Target, a nitroreductase domain-containing protein from a Nitrososphaerota archaeon: MELFEALRKRRAVRDFTEQAIPDDILMKLAYAARRAPTGGNTPYRRILVVNDRKRIRLIKQVSPGILGQPTALIVIFTDLEVTRELGKLGNVCATIDAGAAAENVALAATDLHLGACFTKSYSETGVKEILNIPDGYRTEVMLQLGYPRKDQPRSMRPREGADATYHNRFSRS

Starting nanobody, numbered sequentially along the chain: QVQLQESGGGLVQAGGSLRLSCAASGNTSNIRVMGWYRQAPGKEREFVAAIFRKGVRIYADSVKGRFTISRDNAKNTVYLQMNSLKPEDTAVYYCASLLEDYWGQGTQVTVSS

The predicted pose of the binder on its target:
Amino acid sequence: MELFEALRKRRAVRDFTEQAIPDDILMKLAYAARRAPTGGNTPYRRILVVNDRKRIRLIKQVSPGILGQPTALIVIFTDLEVTRELGKLGNVCATIDAGAAAENVALAATDLHLGACFTKSYSETGVKEILNIPDGYRTEVMLQLGYPRKDQPRSMRPREGADATYHNRFSRS
Amino acid sequence: QVQLQESGGGLVQAGGSLRLSCAASGNTSNIRVMGWYRQAPGKEREFVAAIFRKGVRIYADSVKGRFTISRDNAKNTVYLQMNSLKPEDTAVYYCASLLEDYWGQGTQVTVSS
Repeated sequence: MELFEALRKRRAVRDFTEQAIPDDILMKLAYAARRAPTGGNTPYRRILVVNDRKRIRLIKQVSPGILGQPTALIVIFTDLEVTRELGKLGNVCATIDAGAAAENVALAATDLHLGACFTKSYSETGVKEILNIPDGYRTEVMLQLGYPRKDQPRSMRPREGADATYHNRFSRS
Repeated sequence: QVQLQESGGGLVQAGGSLRLSCAASGNTSNIRVMGWYRQAPGKEREFVAAIFRKGVRIYADSVKGRFTISRDNAKNTVYLQMNSLKPEDTAVYYCASLLEDYWGQGTQVTVSS
């Protein structure tokens, strides 16, 4: 699909069918995440794809932000040993870059007729224990993934208002 | 290999309390999430509660506020404190390692009205 069509159609999807996402499609989503920038081309971003039903069910149990039944997850996390060498700015950049990677996944998912939703409301300790992520890493964001359930009405209408856009300088008038 | 041994089951009147224990032995270093399932006669096994090695706790909606799960990492033992028991809580309670699929033999809990 065209880029601006994907931008228009992309929305948070939290209600999924039980249909599994094929591994090759999951790897395309991981590729989309890897194409996001990193500060100074530094290798601190990590991407973990989860499609094991037992782990997804247990992660949901520690994740208030998961209300539906995703059939896959992508966890984006940061190697803090690498960011420590880059100082405070490197740490901020890693979090921003994780958001960019997550949005790439959401757009690619939209193009592939998948639903995606960003989730930050989860127990980091619980998720890291389930996924064997050590203490030297920080989870940045998790994406819920699946095929959208079509039996629930969802507004496709874009939000009204673009009054938050300014030109050349901030203004309140 | 890991062995899970439950204890503390029994007969109790409705409104009463019971404390279950599950001792883990063997190569327990990789066990991260332990918990309890239960199975009433003629029903499927259902999740009750779990506790992570680092203290995260999860509960089934049917037992929230009445049951408390805890662990003693030094003893490799998990406890389930069951308060305000109801006849619907009658089941065989199984200790399990949720990621590794080790299971205990089960302990009977019977709640009489």

All structures and binding outcomes here are computed, and none has been checked by experiment.

## Trial 1: F52I/V56L/L98V

In the binder's CDR2, F52 lies against target V62, G126, E129 and I130, and V56 against target T125. In CDR3, L98 touches target L58. Were the binder to take on F52I/V56L/L98V, the predicted result would be a large loss of binding. The variant cannot be placed reliably on the target. Losing the broad aromatic ring may matter, but the substitutions are not separated here. The starting design remains the running best.

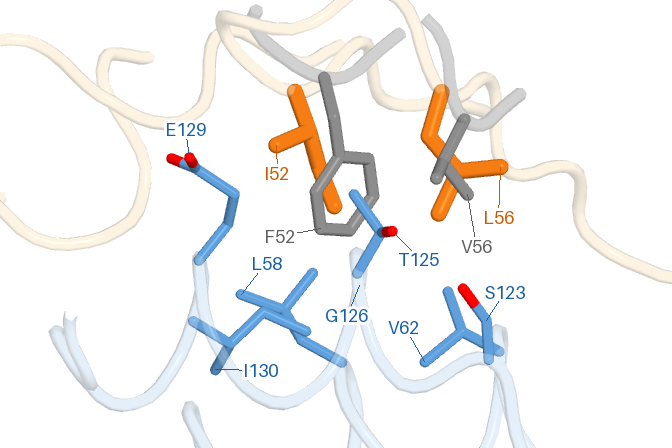
F52I and V56L near target V62, T125, G126, E129 and I130, with old side chains gray, new ones orange and target residues blue. Each close-up shows one of several predicted models, with close polar atoms joined by dashes; the text counts only contacts that most of the models share.

## Trial 2: V33T

Binder V33, in CDR1, rests on target L58. The V33T variant is predicted to associate far less readily than the running best, and it is dropped. No dependable pose emerges. Threonine has nearly the shape of valine but trades a methyl for a hydroxyl, which suggests that this spot needs a nonpolar side chain.

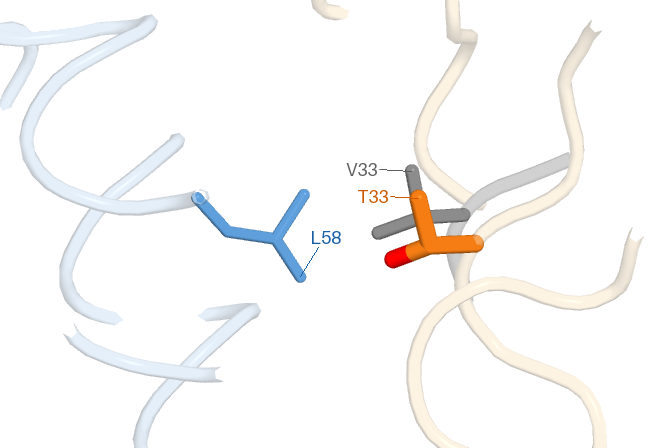
V33T beside target L58.

## Trial 3: L98V

L98V alone shortens the CDR3 side chain that meets target L58. The variant's predicted affinity is about the same, so the running best stands. V98 still reaches target L58, although the backbone of binder L99 loses its hydrogen bond to target K54. This tolerance suggests that the loss in trial 1 involved the CDR2 substitutions.

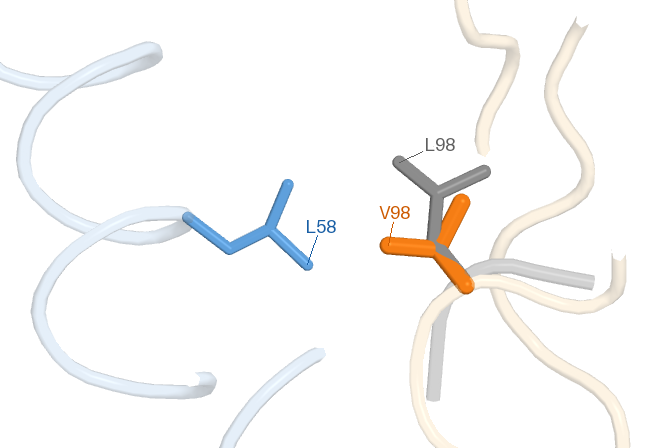
L98V beside target L58.

## Trial 4: N30R

Binder N30, in CDR1, has no lasting contact with the target. With N30R, the model predicts essentially no change in binding. The arginine finds no steady partner either, so its length and charge probably go unused. N30 is kept.

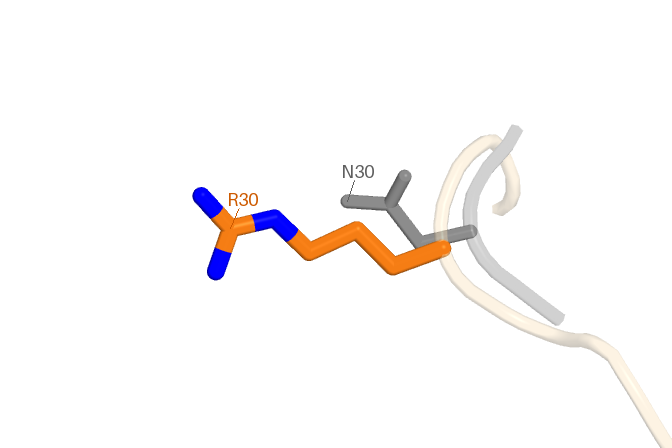
N30R, with no target residue near enough to be drawn.

## Trial 5: R53N

Binder R53, in CDR2, only grazes target E129. The R53N variant is expected to associate about as readily as the running best and is not carried forward. N53 forms a backbone hydrogen bond to target E129, with no evident benefit. The arginine's charge seems to contribute little, despite the acidic residue nearby.

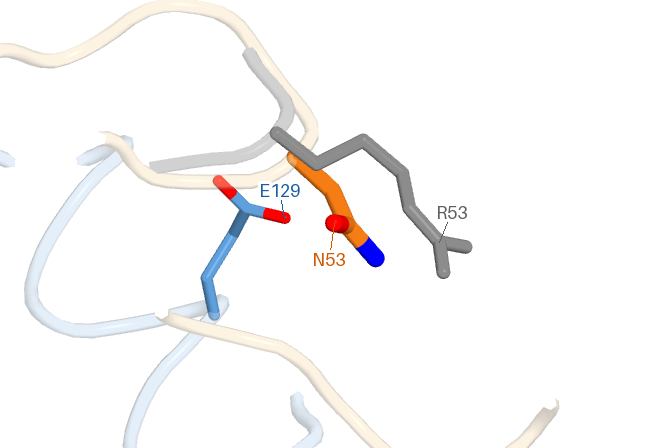
R53N beside target E129.

## Trial 6: D101G

Binder D101, in CDR3, forms a salt bridge with target K54. The D101G variant's predicted affinity decreases, and D101 stays. Glycine makes no persistent contact with the target. The lost charge pair is a plausible cause, and glycine may also loosen the loop.

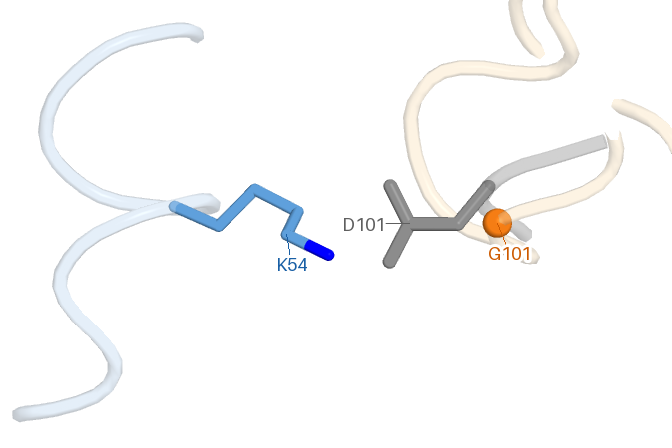
D101G beside target K54.

## Trial 7: R32G/V33N/L99Q

In CDR1, binder R32 hydrogen-bonds to target N132, and V33 touches target L58. In CDR3, binder L99 also touches target L58, while its backbone hydrogen-bonds to target K54. Adopting R32G/V33N/L99Q would bring a large predicted loss of binding, so the running best is unchanged. The model finds no convincing arrangement for the complex. Polar groups replacing hydrophobic ones around target L58 would fit the V33T result, but no single substitution can be blamed.

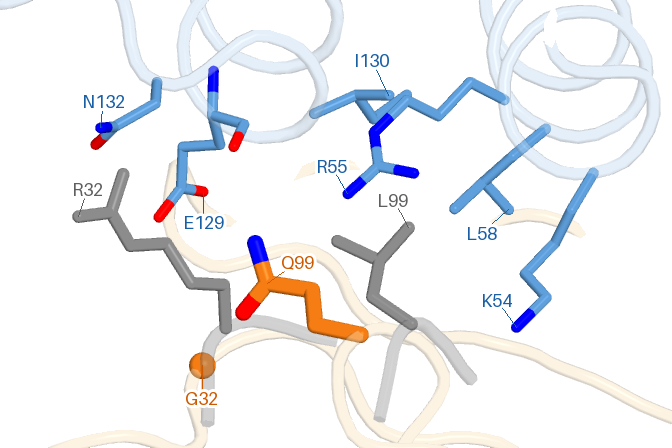
L99Q and R32G, laid onto the earlier design's pose, near target K54, R55, L58 and N132.

## Trial 8: R32K/V33I/R57K

Binder R32 and V33 contact target N132 and L58 respectively, while R57, in CDR2, has no stable partner on the target. The R32K/V33I/R57K variant is predicted to associate more readily and becomes the running best. K32 keeps the hydrogen bond to target N132 and also lies against target E129. I33 meets target I130 in place of L58, and K57 remains unengaged. The CDR1 pair may fit the surface more closely, though the gain belongs to the set as a whole.

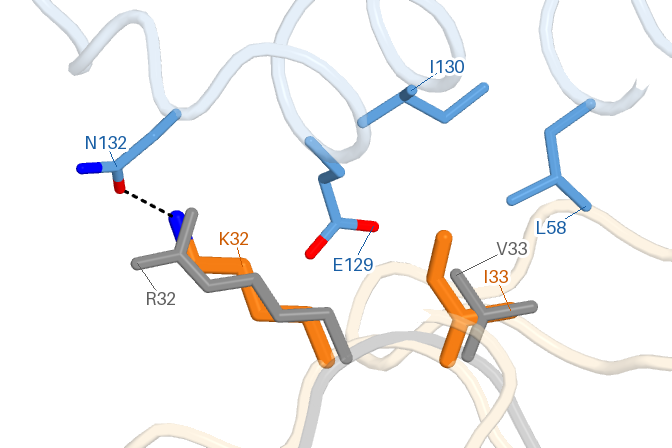
R32K and V33I among target L58, E129, I130 and N132.

## Trial 9: I58P

In the running best, CDR2 residue I58 sits against target Q61 and V62, both in a helix. The I58P variant's predicted affinity increases, and the proline is carried forward. P58 keeps both partners, and binder framework residue F47 now touches target Q61. The compact ring may let the framework approach while preserving nonpolar contact, and it may also stiffen the backbone.

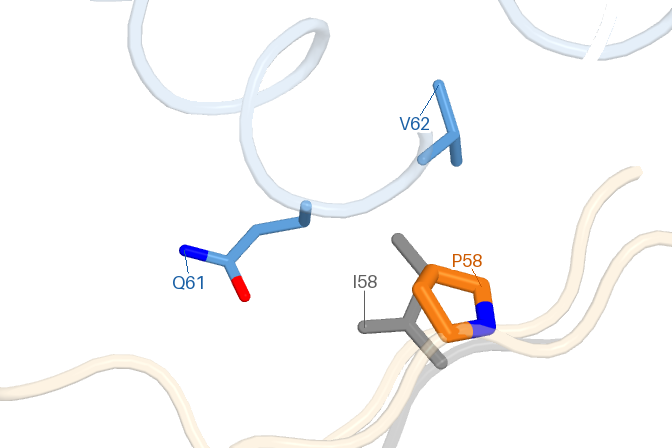
Binder I58P beside target Q61 and V62.

## Trial 10: I33V

Binder I33 leans on target I130, and I33V restores the starting residue. Were the binder to take it on, predicted binding would hardly change, so I33 stays. V33 returns to target L58. Either branched hydrophobic residue appears to serve here, which hints that the gain in trial 8 did not depend on isoleucine alone.

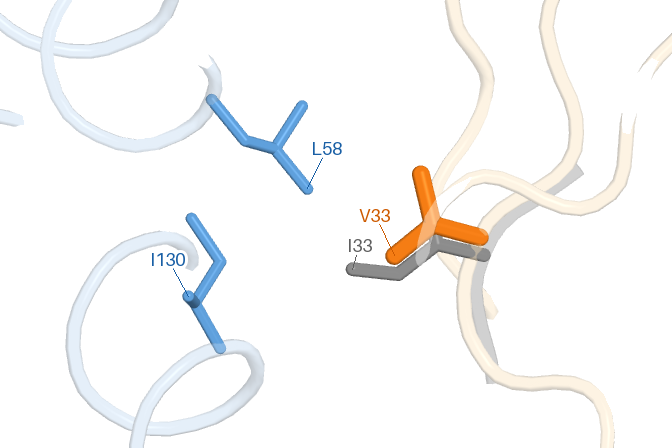
I33V with target L58 and I130.

## Trial 11: F52L

Binder F52 spans two target helices, touching V62 on one and G126, E129 and I130 on the other. The F52L variant is modelled to associate less readily than the running best and is set aside. Leucine retains target G126, E129 and I130 but loses V62, while binder R53 gains a backbone hydrogen bond to target E129. Hydrophobicity alone seems insufficient without the ring's reach.

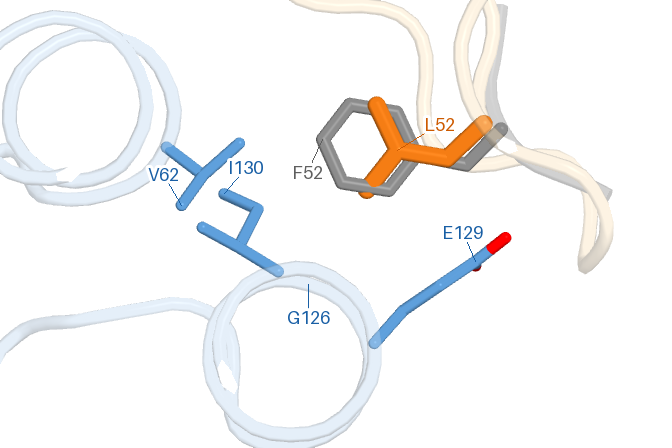
F52L among target V62, G126, E129 and I130.

## Trial 12: L98E

L98E puts an acidic side chain where binder L98 touches target L58. The variant's predicted affinity is roughly maintained, and the running best stands. E98 still lies against target L58, presumably through its methylene groups. This position appears far more tolerant of polarity than binder position 33.

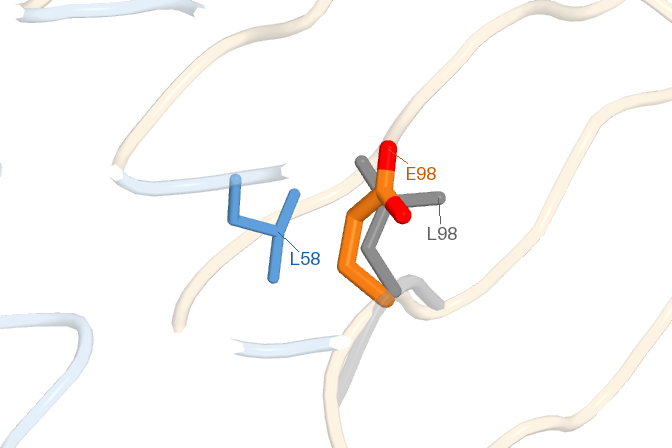
L98E beside target L58.

## Trial 13: P58S

Binder P58 nestles against target Q61 and V62. Switching to P58S would cause a large loss of predicted binding, so proline is retained. Serine touches target Q61 and hydrogen-bonds to both its side chain and its backbone, but no longer reaches target V62. The new bonds evidently do not compensate. Isoleucine and proline both cover that valine, suggesting that nonpolar contact matters more here.

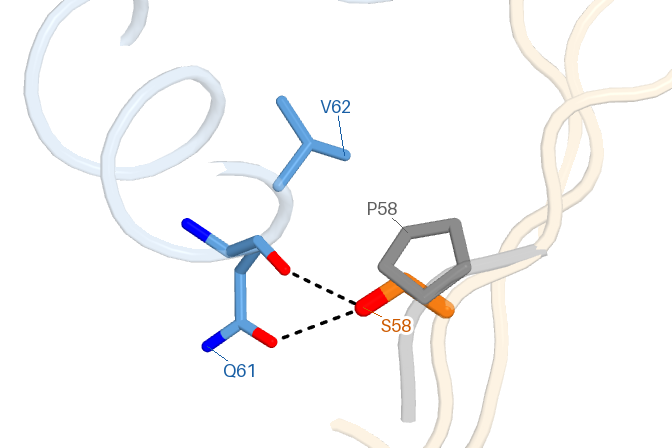
Binder P58S beside target Q61 and V62.

## Trial 14: L98V

Binder L98 still touches target L58, and L98V is now tried with R32K/V33I/R57K/I58P in place. The variant is predicted to associate more readily and becomes the running best. V98 shifts onto target K54, which loses both its hydrogen bond with the binder L99 backbone and its salt bridge with binder D101. These contacts do not explain the gain. Since the same substitution was neutral in trial 3, its effect seems to depend on the rest of the binder.

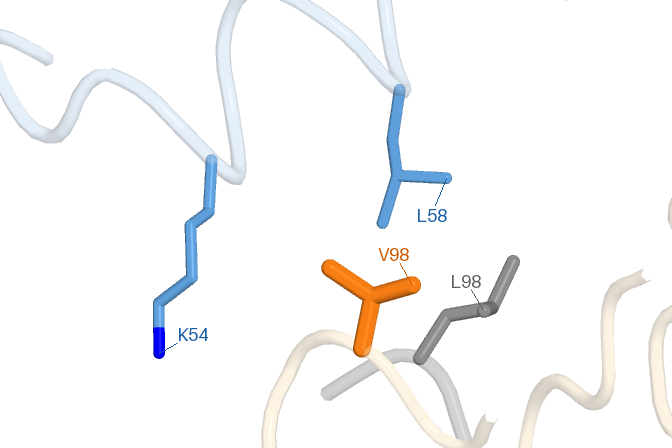
L98V with target K54 and L58.

## Trial 15: F52L

F52L is repeated with V98 present, where binder F52 still covers target V62, G126, E129 and I130. The variant's predicted affinity decreases, and F52 is kept. This time leucine misses target I130 as well as V62. Binder R53 again gains a backbone hydrogen bond to target E129, which apparently cannot replace the ring's hydrophobic coverage.

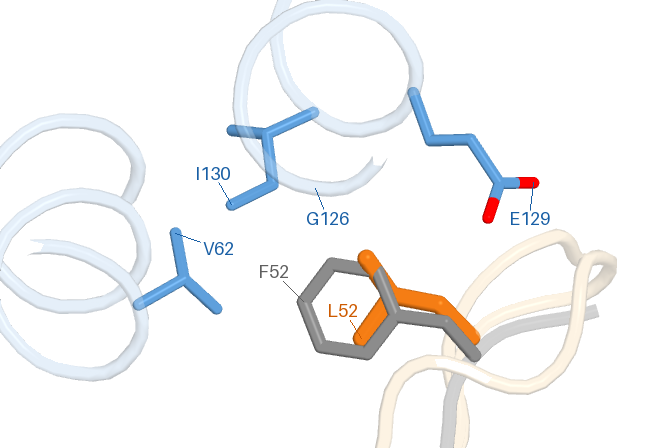
F52L in the V98 background, among target V62, G126, E129 and I130.

## Trial 16: D101A

Binder D101 now only brushes target K54. Were the binder to take on D101A, the expected result would be a loss of binding, so the aspartate stays. Alanine also barely reaches that lysine. Binder V98 moves from target K54 to L58, F52 gains contact with target L58, and the L99 backbone regains its hydrogen bond to target K54. The contacts give no clear reason for the loss. Taken with D101G, it suggests that aspartate helps through general charge attraction or loop shape, even without a steady salt bridge.

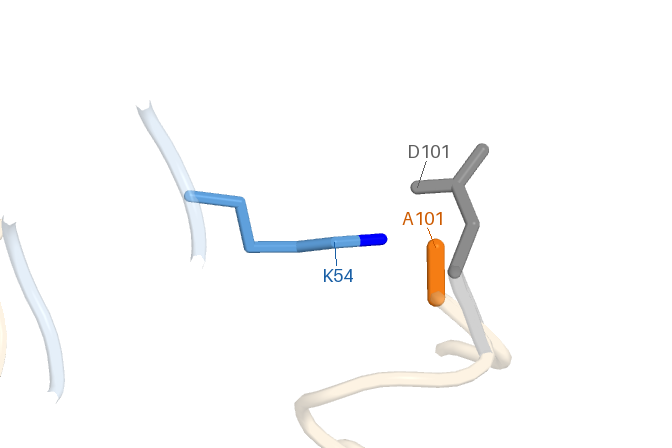
D101A beside target K54.

## Trial 17: F52Y/V56I/D101E

Binder F52 bridges the two target helices, V56 touches target T125, and D101 skims target K54. The F52Y/V56I/D101E variant is predicted to associate far less readily than the running best and is discarded.

Y52 and I56 keep their predecessors' partners, and E101 lies against target K54 and forms a salt bridge with it. Binder K54 trades its backbone hydrogen bond to target E129 for a salt bridge, and I33 loses target I130. Binder V98 moves from target K54 to L58, and the L99 backbone again bonds to target K54. The tyrosine hydroxyl or the extra bulk may disturb a close fit, but the cause is not isolated.

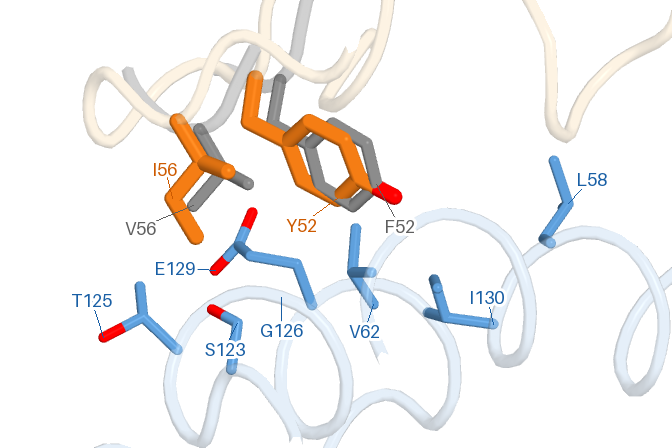
F52Y and V56I near target V62, T125, G126, E129 and I130.

## Trial 18: F52N/P58N/V98Y

Binder F52 covers target V62, G126, E129 and I130, P58 meets target Q61 and V62, and V98 touches target K54. The F52N/P58N/V98Y variant's predicted affinity decreases sharply, and it is not kept. No trustworthy pose is found. Both nonpolar partners of target V62 become polar, a likely cost given F52L and P58S, though the bulky tyrosine may also contribute.

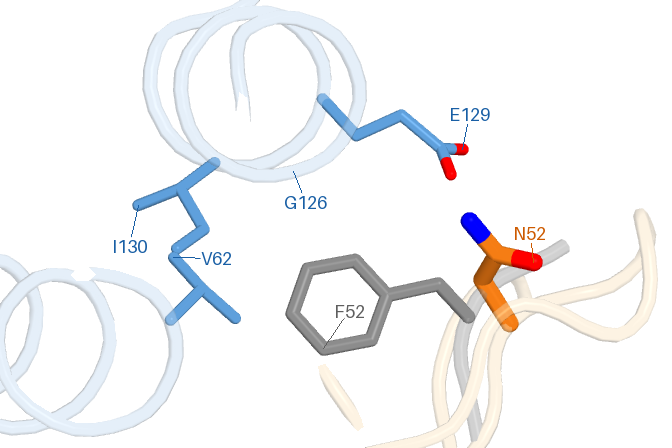
F52N, laid onto the earlier design's pose, near target V62, G126, E129 and I130.

## The final design

The best design overall comes from trial 14 and carries R32K/V33I/R57K/I58P/L98V. Its interface is modelled with confidence, and its predicted binding is far better than that of the starting nanobody.

Final sequence: QVQLQESGGGLVQAGGSLRLSCAASGNTSNIKIMGWYRQAPGKEREFVAAIFRKGVKPYADSVKGRFTISRDNAKNTVYLQMNSLKPEDTAVYYCASVLEDYWGQGTQVTVSS

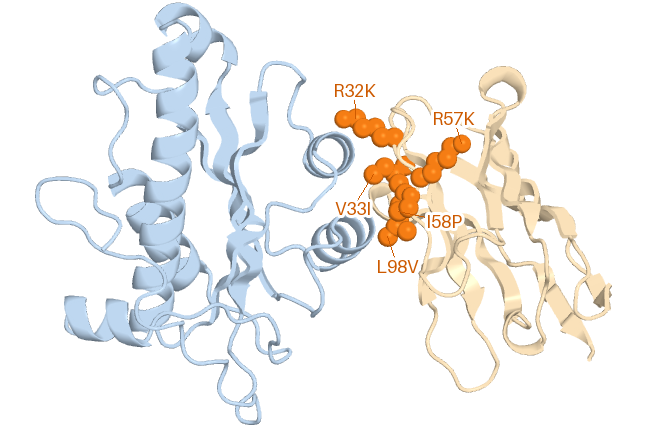
The whole final complex, with the target pale blue, the binder pale orange and side chains that differ from the start as orange spheres.

## What the predictions favor

The predictions favor nonpolar coverage of the helical patch formed by target L58, V62 and I130. Binder position 52 does best with phenylalanine, which reaches from target V62 across to G126, E129 and I130. Position 33 suits valine or isoleucine. Position 58 favors proline against target Q61 and V62, with binder F47 joining in at Q61.

Around this core, binder K32 hydrogen-bonds to target N132. Binder K54 touches target T125, bonds through its backbone to E129 and pairs with D135. Binder V56 rests on target T125, and L99 on target R55 and L58. None of these four binder residues was changed alone, so their requirements are less certain. In CDR3, aspartate is preferred at 101, and position 98 is permissive, with valine ahead in the later background. The single substitutions at binder positions 30 and 53 make little difference.

The predictions argue against polar residues at binder positions 33 and 58, a smaller side chain at 52, and glycine or alanine at 101. An added hydrogen bond or salt bridge is no guarantee of better predicted binding, especially when hydrophobic contact is lost along the way.